Designing a minibinder against very short patch repair endonuclease

This site on very short patch repair endonuclease, a DNA repair enzyme from Pseudomonadota, poses a problem of mixed chemistry. Positively charged side chains lie close to methionines and aromatic rings, and a 72-residue helical minibinder must accommodate both. All structures and outcomes here are computed, with the effect of each change inferred from how a predictive model rates the interface.

Target sequence: MADTVSPEVRSRMMAANRRRDTGPELLVRRHLHARGLRFRLDVRKLPGSPDLVLARHRAAIFVHGCYWHRHQGCRFATTPKSNQAFWTTKFARNVERDERAIATLLHMGWRVGVVWECALKKDNRDASLSALVAWVHGNSDRTDIPARAPG

Starting binder: MEMSKEELREAIVDLLEEFLKKAAEDGDKSIGSQLMEKVMYFETLDLDDPDDYEDASDLLEHLRKMFAKYNQ

Co-folded model of the target and the binder:
């Protein structure tokens, strides 16, 4: 990374809302669209502003970056080497907000799916997206992709 | 919390830019790397979201303290 803020980086920071349309998000959108599933994007009226909402299936989908959303047990959820008090506080707040949003959505009768970016790496992508589609058509209220490991 | 979101954004961006420039001039790669992590973090925030606004305000305060300490 450069030691200074490039004009491109400054422009992004001055225009910034949350980064959107990431590679993982686009993969999910394209796959669902190709399967004829209809969805809305970035539904701010719902807790946590789910990345995709399939109203017919009453399903809210979050596509989570493993680092920022602290994917438990994931090699991509590394620990920062410095400023640990600062990052611990910010990561804990992210996790709490995510957990609260999911709990509230479930209480409201929504089904909630979380797709972690690691699940969309090349080797896992096809299986993960198939599991997501199967979940959308099924009855289960909750899924993590990949499935959460016990303990 | 008297700053508009535009004022808060500008304050954070200007400080990050100034601090990174100073660190580069000093050859301080450790501080430079830490500041770039803060740039990446800031880019994840949506200042229209009150929670993210509070996180951005905390970031500005943290950066001001870091910069003051760096210049001692």
């Amino acid at each position: 990374m450069a030691d200074t803020v490039s004009p491109e980086v400054r422009s992004r920071m001055m225009a910034a809302n949350r980064r959107r349309d990431t590679g993982p998000e686009l993969l999910v959108r394209r796959h669902l669209h190709a399967r004829g599933l209809r969805f809305r994007l970035d539904v701010r009226k719902l807790p946590g502003s789910p990345d995709l909402v399939l109203a017919r299936h009453r399903a809210a989908i979050f596509v989570h970056g493993c680092y920022w959303h602290r994917h438990q047990g994931c090699r991509f959820a590394t620990t920062p080497k410095s400023n640990q008090a600062f990052w611990t506080t910010k990561f804990a707040r992210n996790v709490e907000r995510d957990e609260r949003a999911i709990a509230t959505l479930l209480h409201m009768g929504w089904r909630v799916g979380v797709v972690w970016e690691c699940a969309l790496k090349k080797d896992n992508r096809d299986a993960s997206l198939s599991a997501l589609v199967a979940w959308v058509h099924g009855n289960s209220d909750r899924t993590d992709i990949p499935a959460r490991a016990p303990g | 919390m008297e700053m508009s979101k535009e004022e808060l954004r500008e304050a954070i961006v200007d400080l990050l830019e100034e601090f990174l420039k100073k660190a580069a001039e000093d050859g301080d790669k450790s501080i430079g790397s830490q500041l770039m992590e803060k740039v990446m973090y800031f880019e994840t925030l949506d200042l229209d979201d009150p929670d993210d606004y509070e996180d951005a305000s905390d970031l500005l305060e943290h950066l001001r303290k870091m910069f003051a300490k760096y210049n001692q």

Each design makes edits to the template, the best binder so far, which is kept unless a replacement is stated. Edited residues always belong to the binder, and their partners are labelled as the target's.

Design 1. We begin with R9E and V39I. In helix 1, R9 hydrogen-bonds to the backbone of target M13 and A16 and rests on M14; in helix 2, V39 lies against target M13. For this variant, the predicted binding affinity declines. No reliable pose emerges. Glutamate cannot donate arginine's hydrogen bonds, a plausible cause, though V39I may contribute.

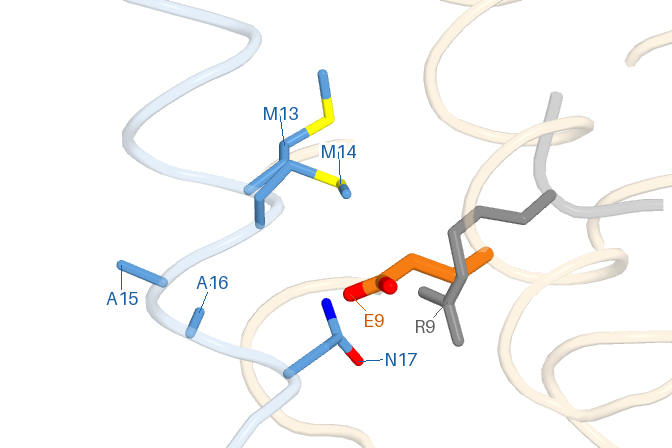
R9E near target M13 to N17, with the old side chain gray, the new one orange and target residues blue. Each close-up shows one of several predicted models, with close polar atoms joined by dashes; the text follows the consensus of the predictions, so the two can differ.

Design 2. E37A and K38F alter helix 2, where E37 grazes target S82 and W87, and K38 hydrogen-bonds to target N83 and leans on F86 and W87. Judged against the template, the pair confers greatly improved predicted binding and is carried forward. F38 nestles against target N83, F86 and W87, while binder H62 gains a hydrogen bond to N83. A ring probably suits this aromatic patch better than a charge, although E37A may also help.

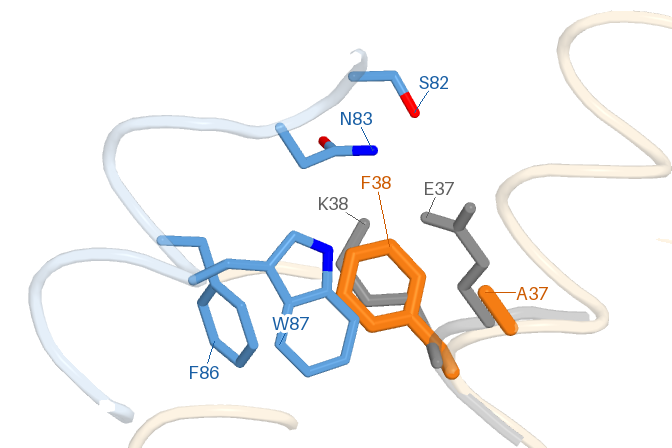
K38F and E37A beside target S82, N83, F86 and W87.

Design 3. E10Q in helix 1 and M36R in helix 2 replace residues with no steady target contact. Modelled recognition of the target is essentially unchanged. Q10 brushes target R10 and M14, and R36 touches target M1 and pairs with D3. Contacts with a chain end, often flexible, may be worth little.

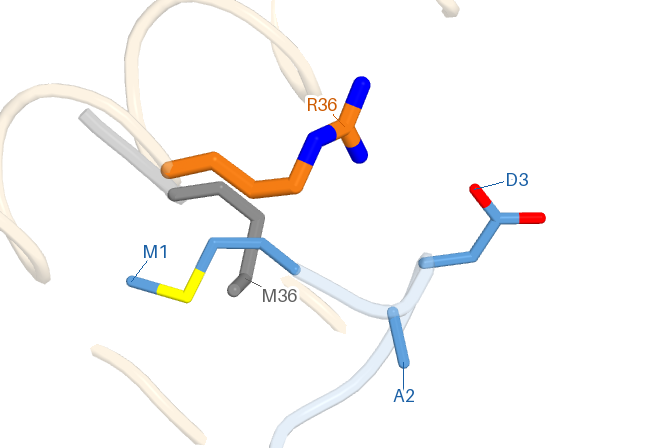
M36R near target M1, A2 and D3.

Design 4. F38L and Y41W change two rings in helix 2. F38 contacts target N83, F86 and W87; Y41 contacts target W68, F86, W87 and K90. Predicted affinity declines sharply. W41 keeps those partners, but L38 misses N83, and binder T44 and L59 lose their aromatic contacts. Either change of shape could disturb the fit.

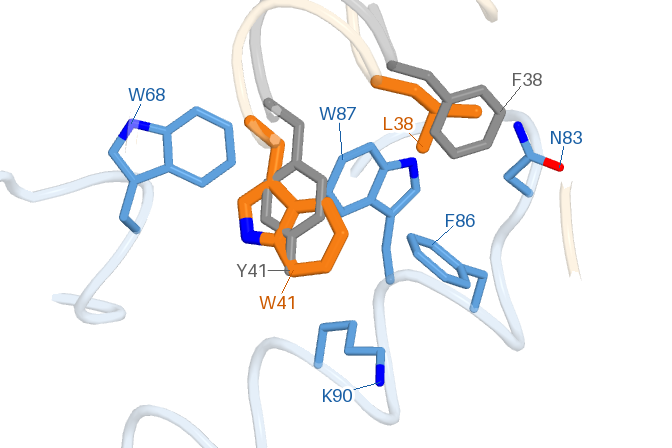
Y41W and F38L among target W68, N83, F86, W87 and K90.

Design 5. F38I replaces the ring on target N83, F86 and W87, and D51N alters a helix 3 aspartate salt-bridged to target R97. Against the template, they confer diminished predicted binding. I38 reaches only W87, and N51 touches R97 without the charge pairing. Both losses could matter.

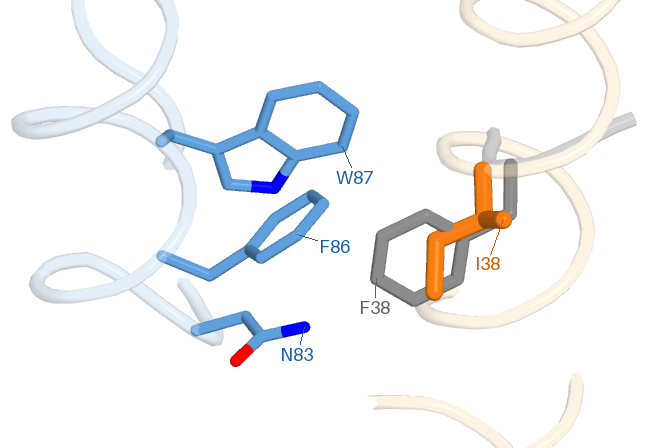
F38I beside target N83, F86 and W87.

Design 6. E10Q returns with I31M in helix 2; neither original residue holds a steady target contact. Modelled recognition is better, and this becomes the template. Q10 settles against target M14, while M31 finds no lasting partner. Since E10Q brings no gain in design 3, the contacts do not establish which edit helps.

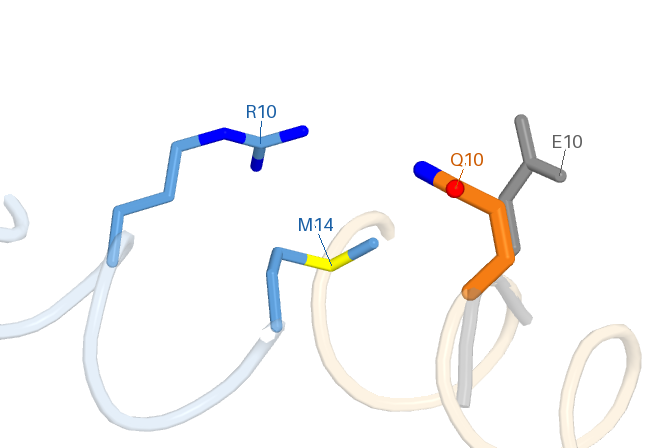
E10Q beside target R10 and M14.

Design 7. F38L is paired with D51T, changing the ring on the target's aromatic patch and the acid on target R97. Predicted affinity falls steeply. L38 again misses target N83, and T51 touches R97 without a salt bridge. Leucine may be too small and too unlike a flat ring, but the lost charge clouds the comparison.

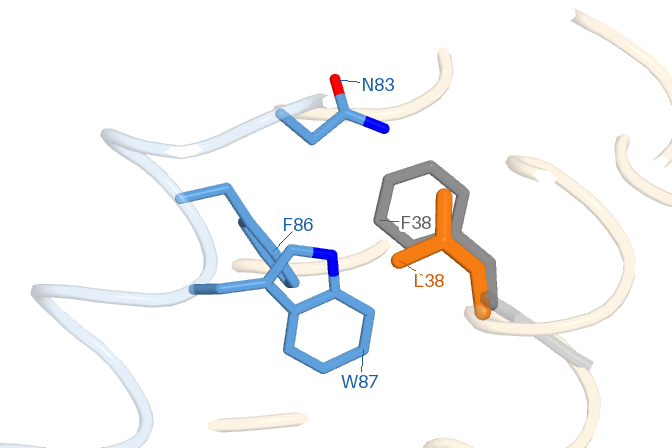
F38L with target N83, F86 and W87.

Design 8. A37M and E43M both lie in helix 2. A37 scarcely reaches target W87; E43 lies against target R12 and M13, forming a salt bridge with R12. Relative to the template, the pair improves predicted binding and is adopted. M37 extends to target Y67, P80 and W87, and M43 keeps both neighbours without the bridge. Added nonpolar burial is the likely benefit, from either methionine or both.

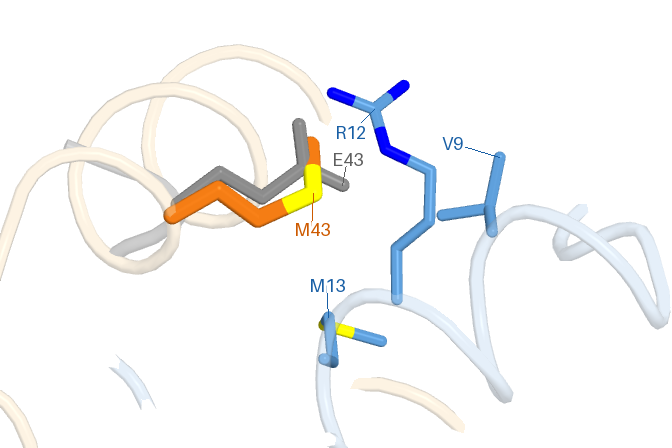
E43M near target V9, R12 and M13.

Design 9. K5P in helix 1 and M36R change two residues without lasting target contacts. Modelled recognition is intact, with no gain. P5 stays out of the interface, and R36 again bridges to target D3, apparently to little effect.

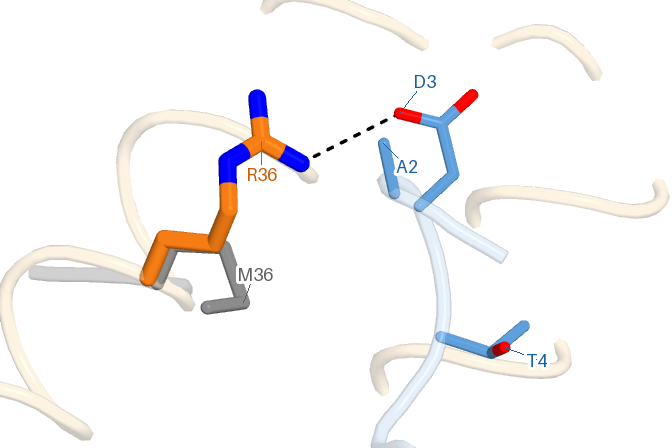
M36R beside target A2, D3 and T4.

Design 10. S30N alters a helix 2 residue with no steady partner, and D48S a loop residue that grazes target R44. Predicted affinity holds steady. N30 stays unengaged and S48 still only brushes R44, suggesting that both positions are peripheral.

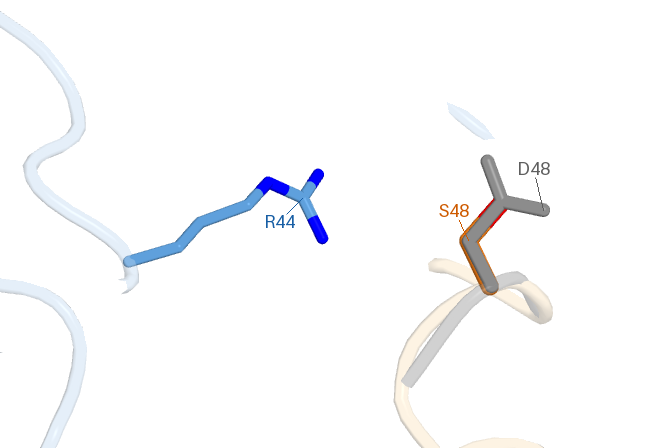
D48S near target R44.

Design 11. M36K replaces the unengaged methionine, and D52G removes a helix 3 aspartate paired with target R19. Judged against the template, they confer no appreciable change in predicted binding. K36 bridges to target D3, while G52 loses R19. Both bridges may be minor, or their effects may cancel.

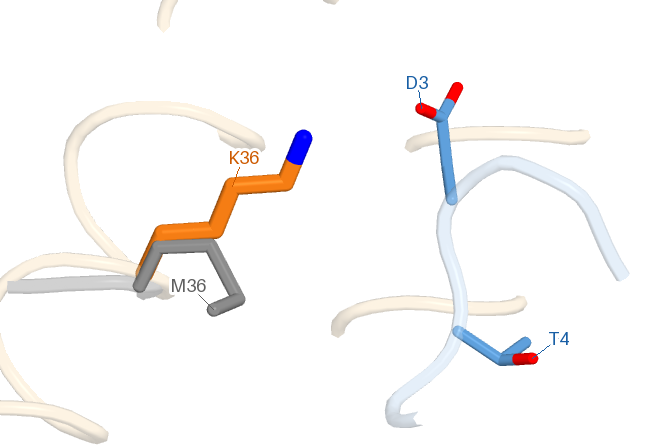
M36K near target D3 and T4.

Design 12. E17I and A24E sit in helix 1, where E17 forms a salt bridge with target R10 and A24 skims target A2 and T4. Modelled recognition stays about the same. I17 rests on target R10 and M13, and E24 hardly meets T4. Nonpolar contact may compensate for the missing bridge.

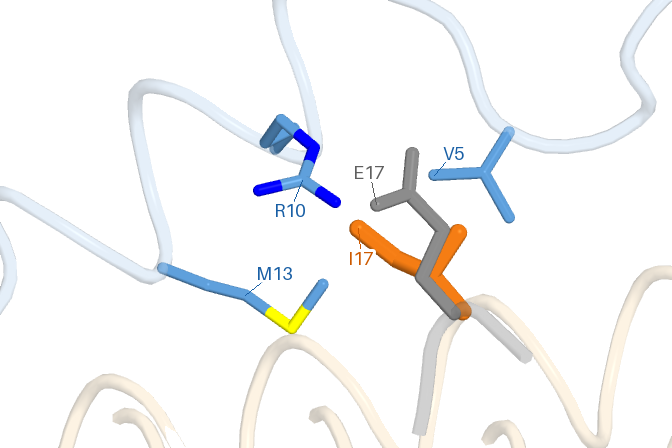
E17I among target V5, R10 and M13.

Design 13. F38E and F42Q replace two helix 2 rings, the first on target N83, F86 and W87, the second on target M13. Predicted affinity drops sharply. The model finds no dependable pose. Polar groups are probably costly to bury against these largely nonpolar surfaces, though the two effects cannot be separated.

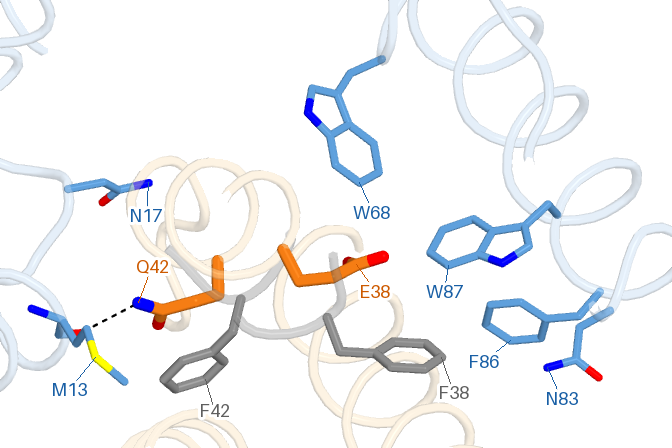
F38E and F42Q with target M13, N17, W68, N83, F86 and W87.

Design 14. Y41F trims the hydroxyl from the ring on target W68, F86, W87 and K90, and D52G removes the partner of target R19. Compared with the template, predicted binding is about equal. F41 keeps all its neighbours, so the hydroxyl seems dispensable. Losing the R19 bridge is again tolerated.

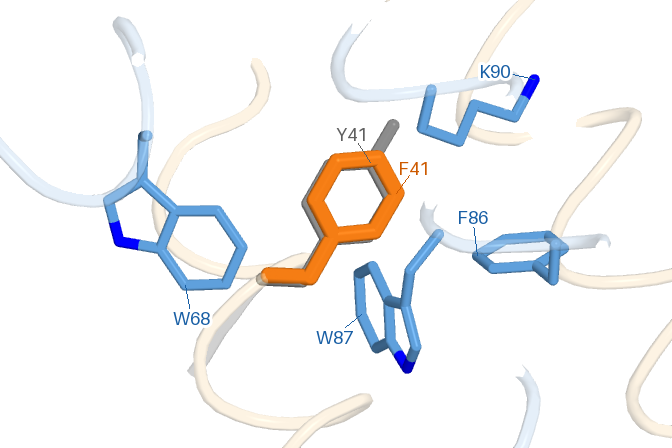
Y41F among target W68, F86, W87 and K90.

Design 15. F38L, at the aromatic patch, now accompanies D48K, at the loop position brushing target R44. Modelled recognition is much poorer. L38 misses target N83, binder L59 loses target F86, and K48 only skims target N17. Large declines with three different companion edits point to F38L as the likely cause.

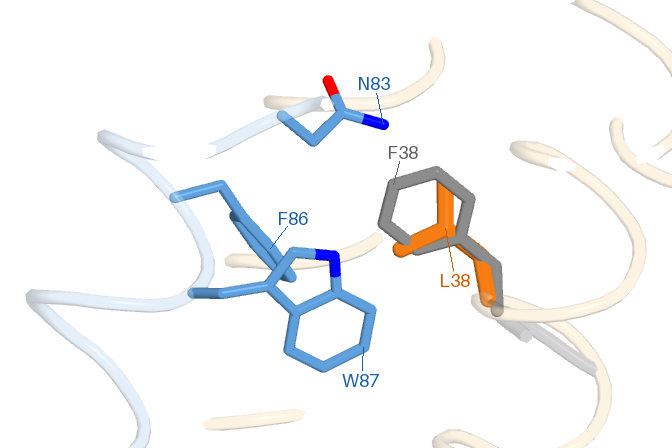
F38L against target N83, F86 and W87.

Design 16. F38W enlarges the ring on target N83, F86 and W87, and D55E lengthens a helix 3 acid bridging target K90, R93 and R97. Predicted affinity declines greatly. W38 misses N83, binder Y41 loses F86, and E55 no longer pairs with R97. Either larger residue may spoil a close fit.

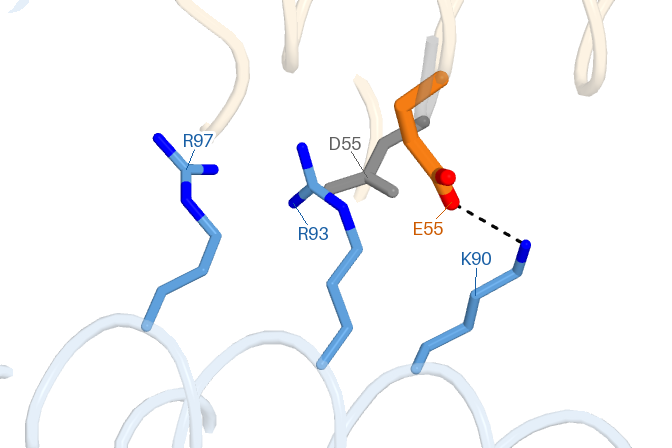
D55E facing target K90, R93 and R97.

Design 17. M43Y and D55L replace the methionine on target R12 and M13 and the acid among target K90, R93 and R97. Against the template, they weaken predicted binding. Y43 keeps its neighbours, reaches target R19 and hydrogen-bonds to the backbone of target V9. L55 touches K90 and R93 but forms no salt bridges, a loss that plausibly outweighs those additions.

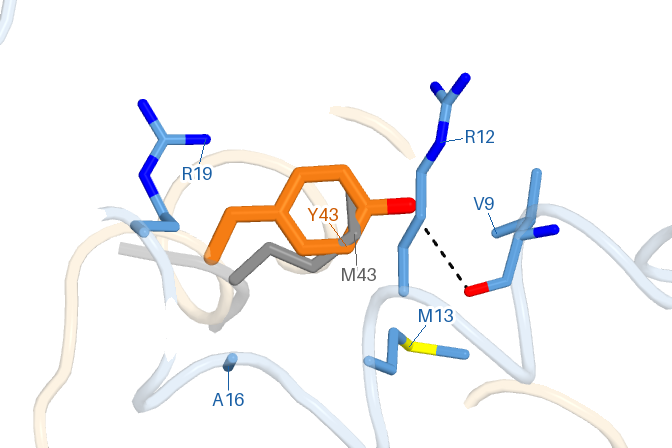
M43Y among target V9, R12, M13, A16 and R19.

Design 18. F38K and M43E restore the starting residues at the aromatic patch and beside target R12 and M13. Modelled recognition is poorer. K38 hydrogen-bonds to target N83, while binder Q34 and H62 lose their bonds to it, and E43 regains the R12 bridge. These polar contacts apparently do not repay the lost nonpolar surface.

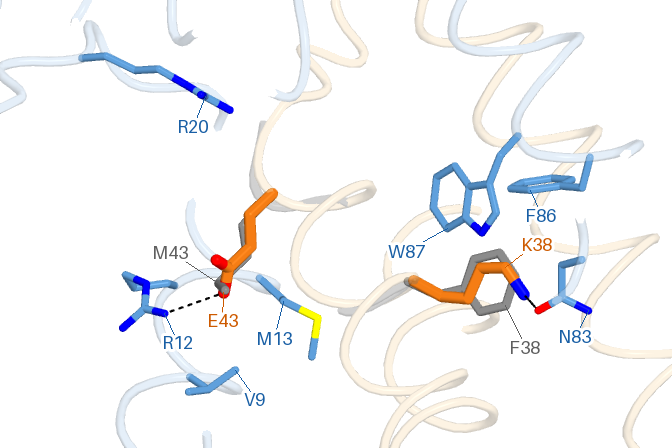
M43E and F38K with target V9, R12, M13, R20, N83, F86 and W87.

Design 19. Y41D replaces the ring on target W68, F86, W87 and K90, and D48N alters the loop residue near target R44. Predicted affinity declines markedly. The binder shifts, leaving D41 against target Y67 and W68 and giving N48 a backbone hydrogen bond with R44. A small charged residue probably cannot stand in for the ring.

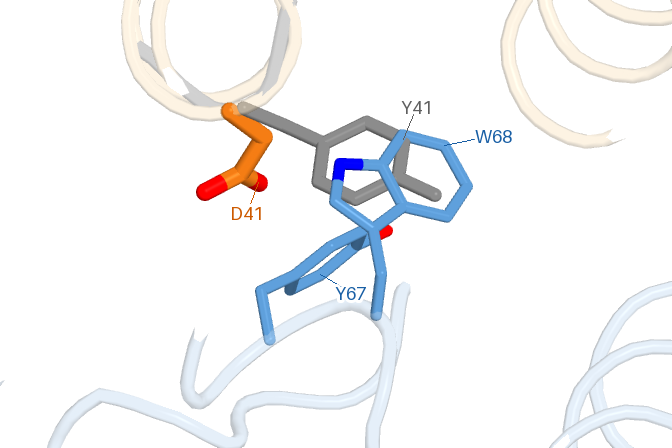
Y41D near target Y67 and W68, with the old binder laid onto the new pose.

The best binder overall is design 8, which differs from the start by E10Q, I31M, E37M, K38F and E43M. Its modelled interface is confident, and its predicted binding is far better than the starting binder's.

Final binder: MEMSKEELRQAIVDLLEEFLKKAAEDGDKSMGSQLMMFVMYFMTLDLDDPDDYEDASDLLEHLRKMFAKYNQ

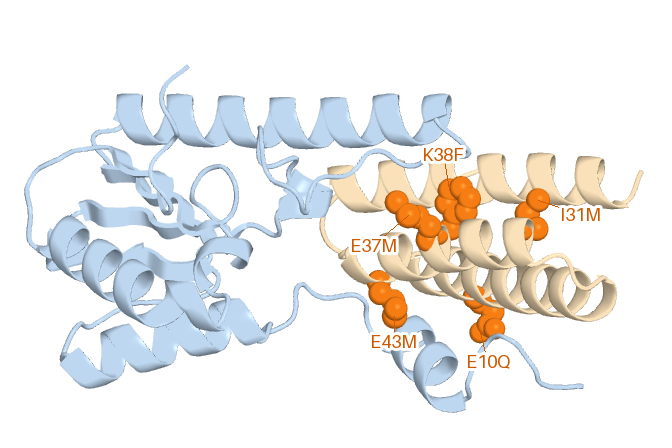
The final complex, with the target pale blue, the binder pale orange and side chains that differ from the start as orange spheres.

The predictions favor a nonpolar centre on binder helix 2. Against target W68, F86 and W87, they prefer phenylalanine at 38 and tyrosine or phenylalanine at 41, with methionine at 37 reaching target Y67 and P80. Around target M13, the best design uses V13, V39, F42 and M43, while R9 bonds to the nearby target backbone. Facing target K90, R93 and R97, the predictions favor keeping the helix 3 acids, particularly aspartates at 51 and 55.

Binder positions 17, 30, 36, 48 and 52 appear more forgiving, and a salt bridge to target D3 brings no evident predicted gain. Because edits come in pairs, each individual preference is an inference. On that evidence, avoid replacing F38, even with another hydrophobic residue, putting charged or polar groups at 41 or 42, reversing the charge at 9, or neutralizing 51 or 55.